# A minibinder against a DUF3368 protein from Hydrogenothermaceae

Our target was a DUF3368 domain-containing protein from Hydrogenothermaceae, or possibly one domain of it: MRKVVSNTTPILSFIKLNRIDILEKIYERILIPEAVFGEIQEGKNKYYIDISKEPWIEILKVENRKILEQLEKELDKGEAEAIALSLELPADLLLIDEKLGRRIAEEKGIKISGTIGILIKAKKQGIIKEVKPFIYELIEKGNYYEESFIKLILQHTGEM

We started from this 63-residue minibinder: NNDEDIEKIIELFKKFSLKEKIEATDEFYDYFFGYSDDDDDDDEEDKKRLLKKMKKDIKKEAA

Predicted complex (target, then binder):
Amino acid sequence: MRKVVSNTTPILSFIKLNRIDILEKIYERILIPEAVFGEIQEGKNKYYIDISKEPWIEILKVENRKILEQLEKELDKGEAEAIALSLELPADLLLIDEKLGRRIAEEKGIKISGTIGILIKAKKQGIIKEVKPFIYELIEKGNYYEESFIKLILQHTGEM
Amino acid sequence: NNDEDIEKIIELFKKFSLKEKIEATDEFYDYFFGYSDDDDDDDEEDKKRLLKKMKKDIKKEAA
């Protein structure tokens, strides 16, 4: 079974969509560090659910504190723990949306994806029919995407 | 087929304003360099080639 680690933002996006099932269907099991679990469970946004009840989400502790301390110099705690956990396991894939975190993960040889990549994968697997309605729902719910970027994605998925 | 899809993406991209091209490439850069969910499912070389074409088009227009 693949080791898939996720940061906070991709999980929150699928909570916003009320389609967290998509993550389970694609990845079967997702690993999150304690900081990411804490960020999701703070309940500060409108779209809270209790992910501790999802048996396919496993919460893991980061053991390598030295690497974590180095990452925390540039990244927030959730991102730092997600990358540190990905190095420690090692992870086959890290789900992360933030630009700086993505670049640091890639520099360290971690394969990554994010919310848009997950939606594209879901369409390829037949889990969803189209990516377009999900992108616009995320925009309605506070995510930001440049219109030109959306056009390229939809051209790529054949939804123009 | 991937080559046909890439050409359609480039045709659309060339119609954007310079500002739109820069914004789209910046976001698309994160998608292409960070997406490798399945090695057989995506042609990494074709994705890198697409990004290189996009950056080359921007550079030519800005000159």

## The site

The site centred on a target helix bearing the hydrophobic Phe149, Leu152 and Ile153, flanked by Ser148, Gln155 and His156. Before it ran a loop carrying Tyr144, Tyr145 and Glu146, and another helix offered the basic Lys99, Arg102 and Arg103. The binder met this surface mainly with the first two of its three helices.

All the structures and binding effects here were computed, and none was measured. Each mutant was compared with the parent sequence, meaning the best design up to that point.

## Across the binder's three helices

The first mutant had leucine in place of Asp5, glutamine in place of Glu27, lysine in place of Tyr31 and glycine in place of Asp37. Asp5 had made no steady contact, and Tyr31 only grazed the target. Glu27 lay against target Phe149 and the like-charged Glu146, while Asp37 formed salt bridges with target Arg2 and Lys121.

The prediction was a far better binder, and all four replacements were carried forward. Leu5 reached target His156, Lys31 lay along Tyr145 and Phe149, and Gly37 gave up the salt bridges. Gln27 hydrogen-bonded to the backbone of target Tyr144 and Glu146. Trading repulsion for hydrogen bonds plausibly helped, though no single replacement could be credited.

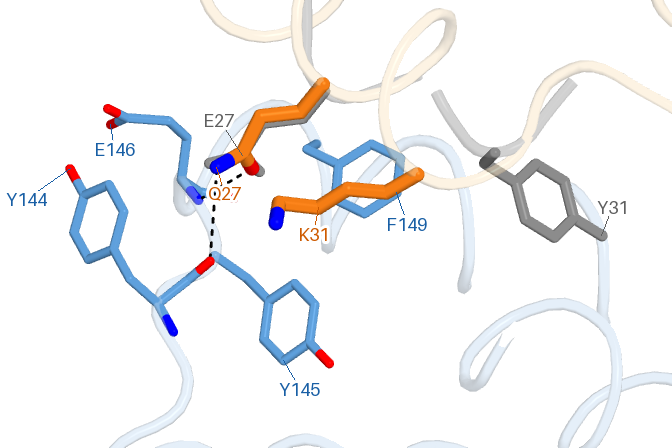
Lys31 and Gln27 near target Tyr144, Tyr145, Glu146 and Phe149, with the old binder overlaid on the new pose (old side chains gray, new orange, target blue). Throughout, dashed lines are the polar contacts of just the one model drawn; the text counts only contacts that most of the models share.

Next came tyrosine in place of Asp57, a helix 3 residue with no steady target contact. Introduced into this binder, it improved predicted binding and joined the parent sequence. Tyr57 made no steady contact either, and binder Asp30 lost a salt bridge to target Arg103, so the contacts did not explain the gain.

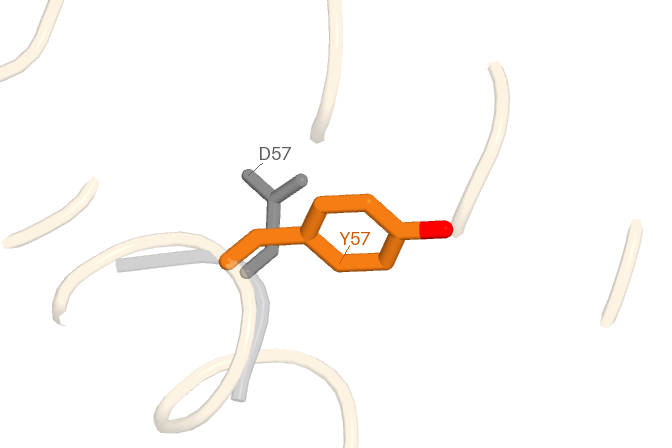
Tyrosine in place of Asp57, with no target residue near enough to draw.

We then had methionine in place of Phe16, glutamate in place of both Tyr29 and Lys52, and lysine in place of Ala62. Phe16 had rested on target Ser148, Lys151 and Leu152, and Tyr29 had packed and hydrogen-bonded against Arg103; the other two lay off the interface. With these included, the binder was expected to underperform the parent sequence. Met16 lost target Lys151, Glu29 traded Arg103 for a backbone hydrogen bond to Arg102, and binder Leu12 and Phe13 came off Leu152. Thinner cover over that leucine may have contributed.

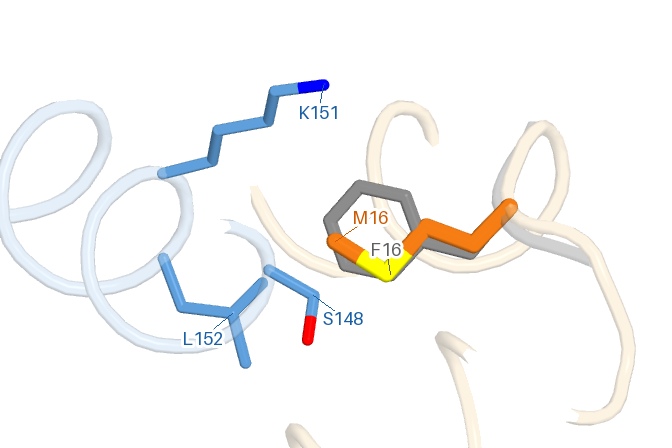
Methionine in place of Phe16, beside target Ser148, Lys151 and Leu152.

## Helix 2 along the target's Glu146 and Phe149

Consider phenylalanine in place of Glu20, which had touched target Ser148 and hydrogen-bonded to it through its backbone. Predicted binding was greatly reduced, and the binder could not be placed reliably. Perhaps a bulky ring did not suit this close, polar approach.

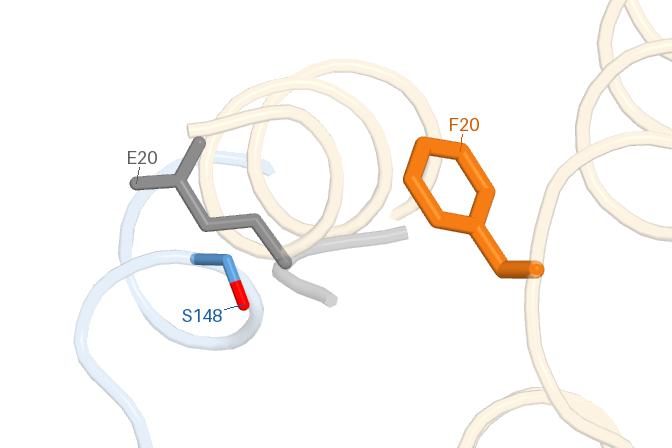
Phenylalanine in place of Glu20 near target Ser148, overlaid on the earlier design's pose.

The following mutant had aspartate in place of Glu23, which sat against the like-charged target Glu146. It was modelled to bind about as tightly as the parent sequence, which stayed unchanged. Asp23 kept both the contact and the charge, so shortening it presumably relieved little.

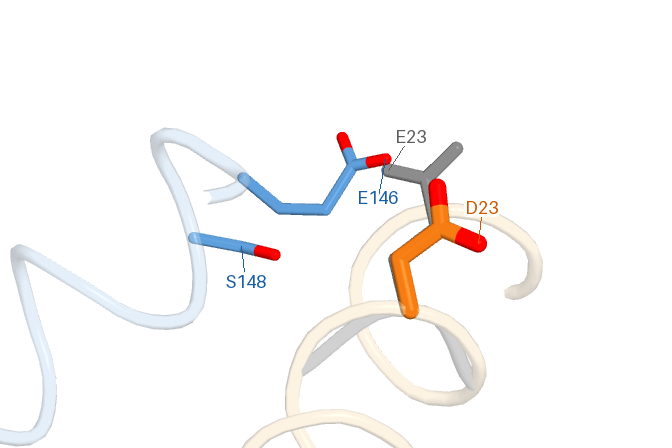
Aspartate in place of Glu23, with target Glu146 and Ser148.

What about tryptophan in place of Gln27, the residue bonded to the target's loop backbone and packed against Tyr145 and Phe149? This made predicted binding far weaker, with no dependable pose. An indole likely could neither fit the space nor reproduce the amide's hydrogen bonds.

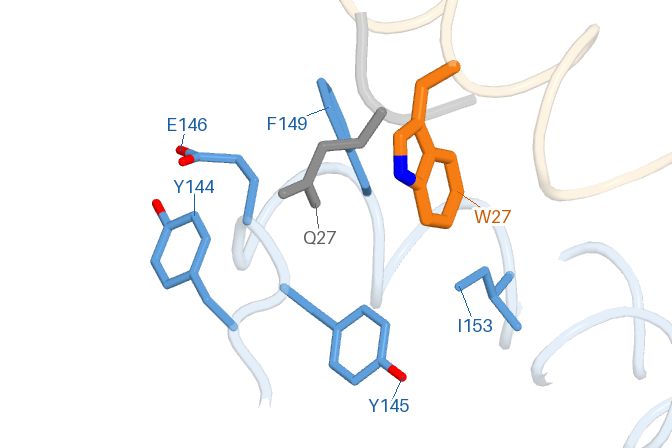
Tryptophan in place of Gln27, with target Tyr144, Tyr145, Glu146, Phe149 and Ile153.

Another mutant combined lysine in place of Glu7, methionine in place of Ile10, glycine in place of Ala24 and glutamate in place of Tyr29. The first two had no steady contacts; Ala24 nestled against target Ser148 and Leu152, and Tyr29 held Arg103. The forecast was a much worse binder, without a settled pose. Glycine may have loosened helix 2, but its share could not be separated from the others.

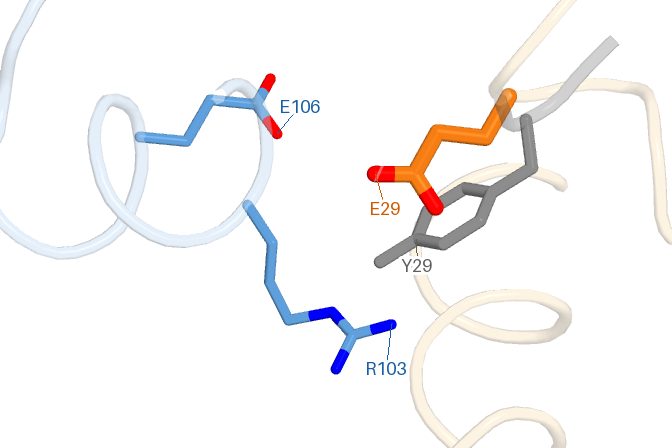
Glutamate in place of Tyr29, with target Arg103 and Glu106.

Then came phenylalanine in place of Lys31, which lay along target Tyr145 and Phe149. This severely impaired modelled binding. The binder adopted a different pose, with Phe31 against target Ile120, Phe149, Leu152, Ile153 and His156. The ring may have found hydrophobic company at the expense of the overall fit.

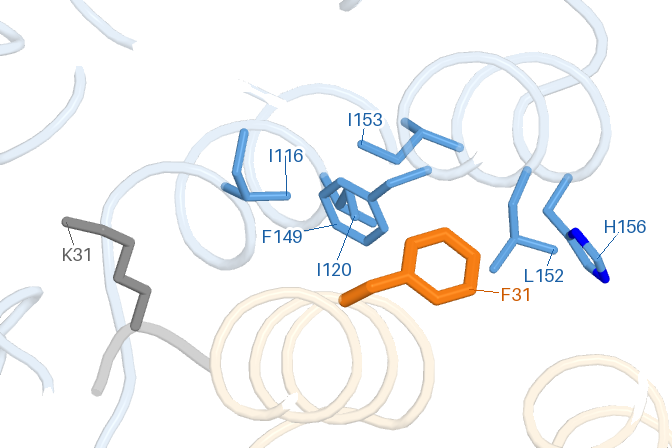
Phenylalanine in place of Lys31 near target Ile116, Ile120, Phe149, Leu152, Ile153 and His156, with the old binder overlaid on the new pose.

## Around the target's Leu152 and Arg103

In helix 1, we saw leucine in place of Phe13, which packed against target Leu152. With it, the binder was expected to fall far behind the parent sequence. Leu13 still touched Leu152, but binder Phe32 left target Ile116 and Phe149, and Tyr29 lost its backbone bond to Arg103. The larger ring may have helped to position helix 2.

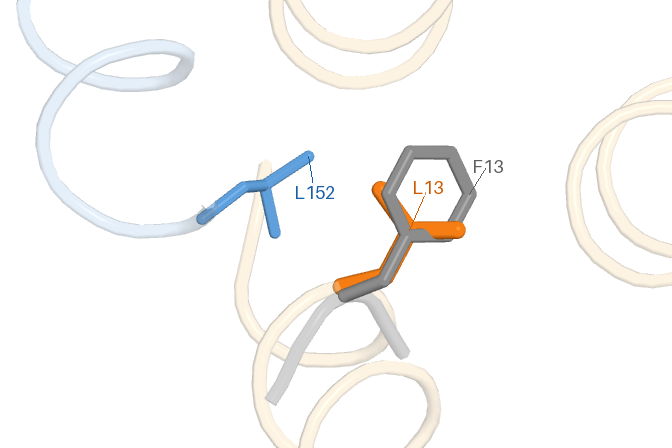
Leucine in place of Phe13, beside target Leu152.

The next mutant had glutamate in place of both Phe28 and Asp43, glutamine in place of Tyr29 and valine in place of Phe33. Phe28 had packed on target Phe149, Tyr29 held Arg103, Phe33's backbone bonded to Arg102, and Asp43 brushed His156. Computed binding dropped sharply, and no convincing pose emerged. A charge facing hydrophobic Phe149 was one suspect among the four replacements.

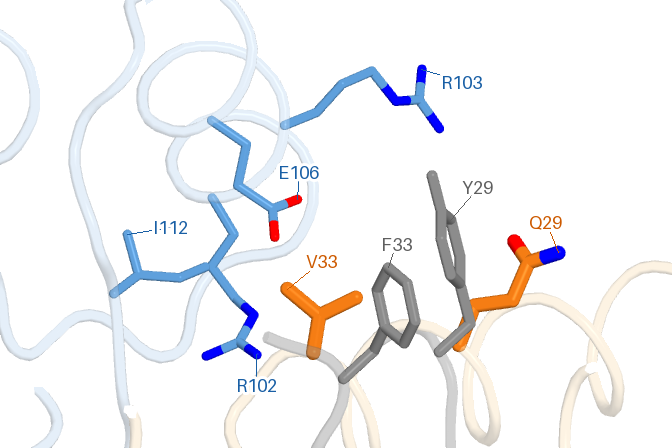
Valine in place of Phe33 and glutamine in place of Tyr29, with target Arg102, Arg103, Glu106 and Ile112.

Glutamine in place of Tyr29, the partner of target Arg103, was also evaluated alone. The result was a looser predicted binder than the parent sequence. Gln29 made no steady contact, and in the following loop, binder Phe33 lost its bond to target Arg102 and Tyr35 left Lys111. Aromatic rings often pack well against arginine, and this one may have steadied the loop too.

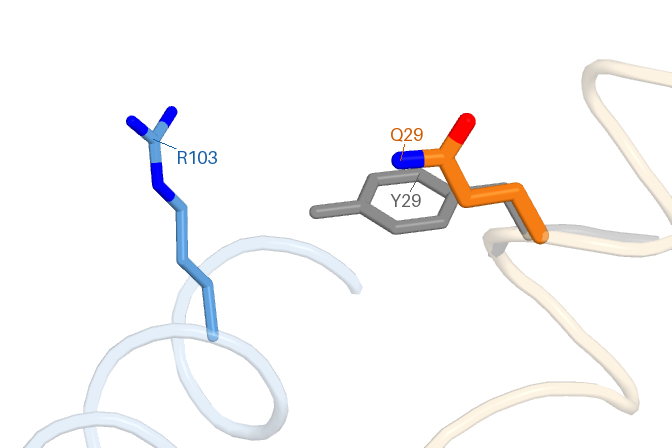
Glutamine in place of Tyr29, near target Arg103.

Tryptophan in place of Tyr29 set a different ring opposite the same arginine. It made predicted binding much weaker. Trp29 hardly reached Arg103, binder Phe32 lost target Ile116, and Tyr35 lost its backbone pairing with target Ile112. Aromatic character alone seemed insufficient; tyrosine's size and hydroxyl may both have mattered.

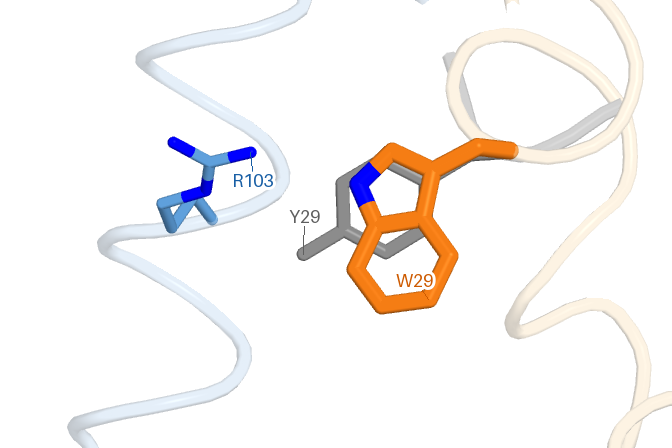
Tryptophan in place of Tyr29, near target Arg103.

We moved on to glutamine in place of Ile9, isoleucine in place of Gly34, and tyrosine in place of both Ala24 and Ser36. Ile9 had packed on target Gln155 and His156, and Ala24 on Ser148 and Leu152; Gly34 skimmed Glu106 and Ile112, while Ser36 had no steady partner. The prediction was a far worse binder with no trustworthy pose. Crowding at position 24 was a plausible cause, though it was never tested alone.

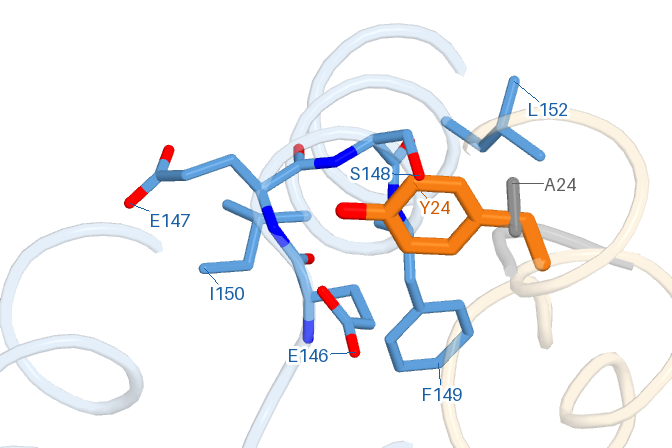
Tyrosine in place of Ala24 near target residues 146 to 150 and Leu152, overlaid on the earlier design's pose.

Glutamine in place of Tyr29 and valine in place of Phe33 returned, now with leucine in place of both Lys53 and Ala62. The two rings had been at target Arg103 and Arg102 respectively, and the helix 3 pair off the interface. Together these had essentially no effect on predicted binding, and the parent sequence was retained. Gln29 again lacked a steady contact and Val33 only grazed Arg102, but binder Met54 reached target Leu152. Something apparently offset the cost of Gln29, so Tyr29 was not indispensable in every setting.

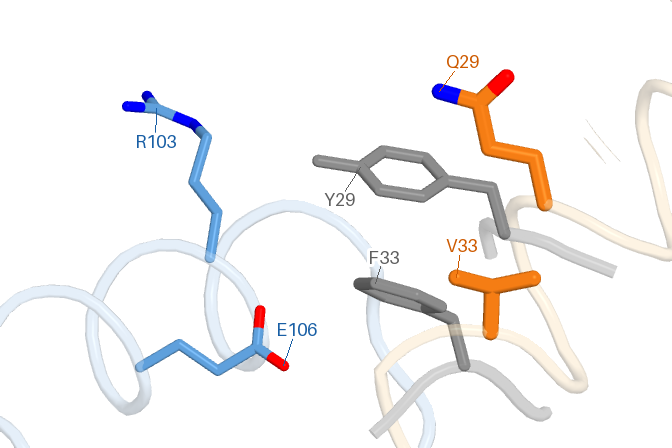
Valine in place of Phe33 and glutamine in place of Tyr29, with target Arg103 and Glu106.

## The Gln155 and His156 patch, and helix 3

Take phenylalanine in place of Ile9, which lay on target Gln155 and His156. The binder was expected to trail the parent sequence. Phe9 swapped Gln155 for Leu152, and binder Leu5 lost target His156, suggesting that the ring nudged helix 1 aside.

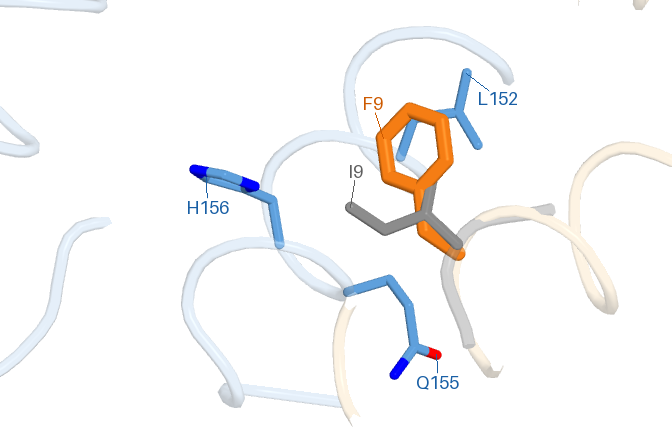
Phenylalanine in place of Ile9, with target Leu152, Gln155 and His156.

A further mutant carried tryptophan in place of Lys8, alanine in place of Glu23, methionine in place of Phe28 and arginine in place of Lys31. The originals had touched, respectively, target Gln155, Glu146, Phe149, and both Tyr145 and Phe149. Predicted binding was greatly reduced. Each newcomer kept those partners, and Met28 added Leu152 and Ile153, yet binder Glu20, Ala24 and Tyr29 each lost a contact. Helix 2 may have sat less well, even with the repulsion at position 23 gone.

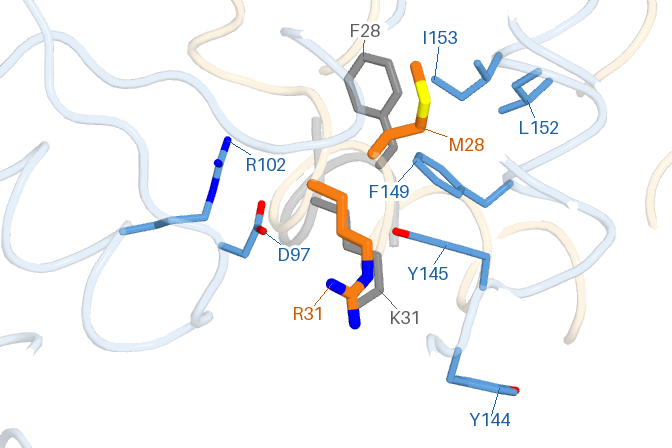
Arginine in place of Lys31 and methionine in place of Phe28, with target Asp97, Arg102, Tyr144, Tyr145, Phe149, Leu152 and Ile153.

Leucine in place of Ile9 changed only the branching of the side chain on target Gln155 and His156. It was modelled as a far looser binder than the parent sequence. Leu9 kept both partners and added Leu152, but binder Lys8 left target Gln155, Ala24 left Leu152, and Tyr29 lost its backbone bond to Arg103. As with phenylalanine, shape seemed to count for more than hydrophobicity.

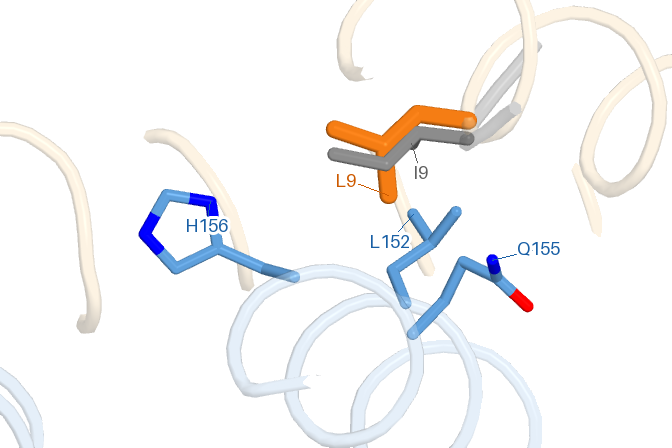
Leucine in place of Ile9, with target Leu152, Gln155 and His156.

We also had tyrosine in place of Glu44, a helix 3 residue without a steady target contact. This made predicted binding stronger, and it was kept. Tyr44 had no steady partner either, so the interface offered no explanation.

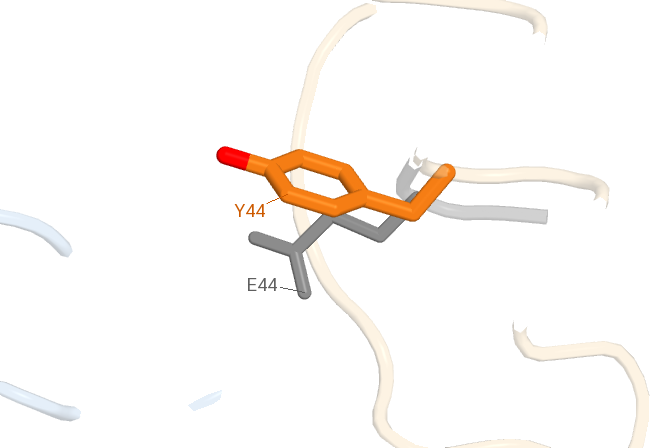
Tyrosine in place of Glu44, with no target residue near enough to draw.

## What the target wants

That last mutant was the best overall, with a confidently modelled interface and far better predicted binding than the start. It carried Leu5, Gln27, Lys31, Gly37, Tyr44 and Tyr57: NNDELIEKIIELFKKFSLKEKIEATDQFYDKFFGYSGDDDDDDYEDKKRLLKKMKKYIKKEAA

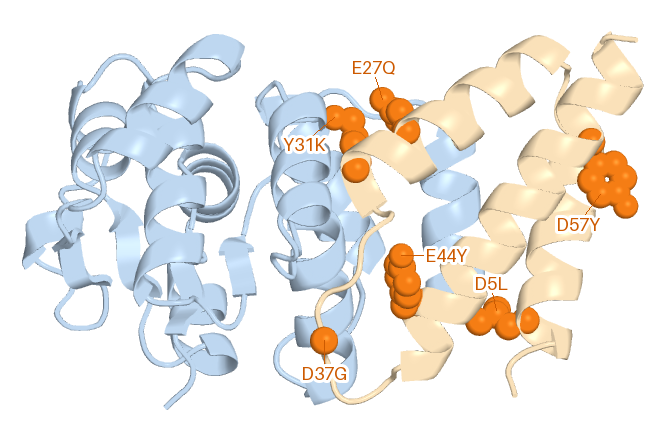
The final complex, with the target pale blue, the binder pale orange and the side chains differing from the start as orange spheres.

The predictions favored a closely fitted hydrophobic face over the target's Phe149 to His156 stretch. Isoleucine was preferred at binder position 9 and phenylalanine at 13. Leu5, Leu12, Phe16, the small Ala24, Phe28 and Phe32 completed that face, though none was tested alone.

Around it, they favored glutamate at binder position 20 beside target Ser148, glutamine at 27 to bond with the loop backbone, lysine at 31 along Tyr145, and tyrosine at 29 against Arg103. Either acid served at 23. Binder Asp30, Asp38 and Asp40 met the target's basic residues, and the tyrosines at 44 and 57 were favored for reasons the contacts did not reveal.

The replacements to avoid, by these predictions, were phenylalanine at 9, 20 or 31, tryptophan at 27 or 29, and even the modest change to leucine at 9 or 13. Extra contacts at one residue often came with a poorer fit elsewhere.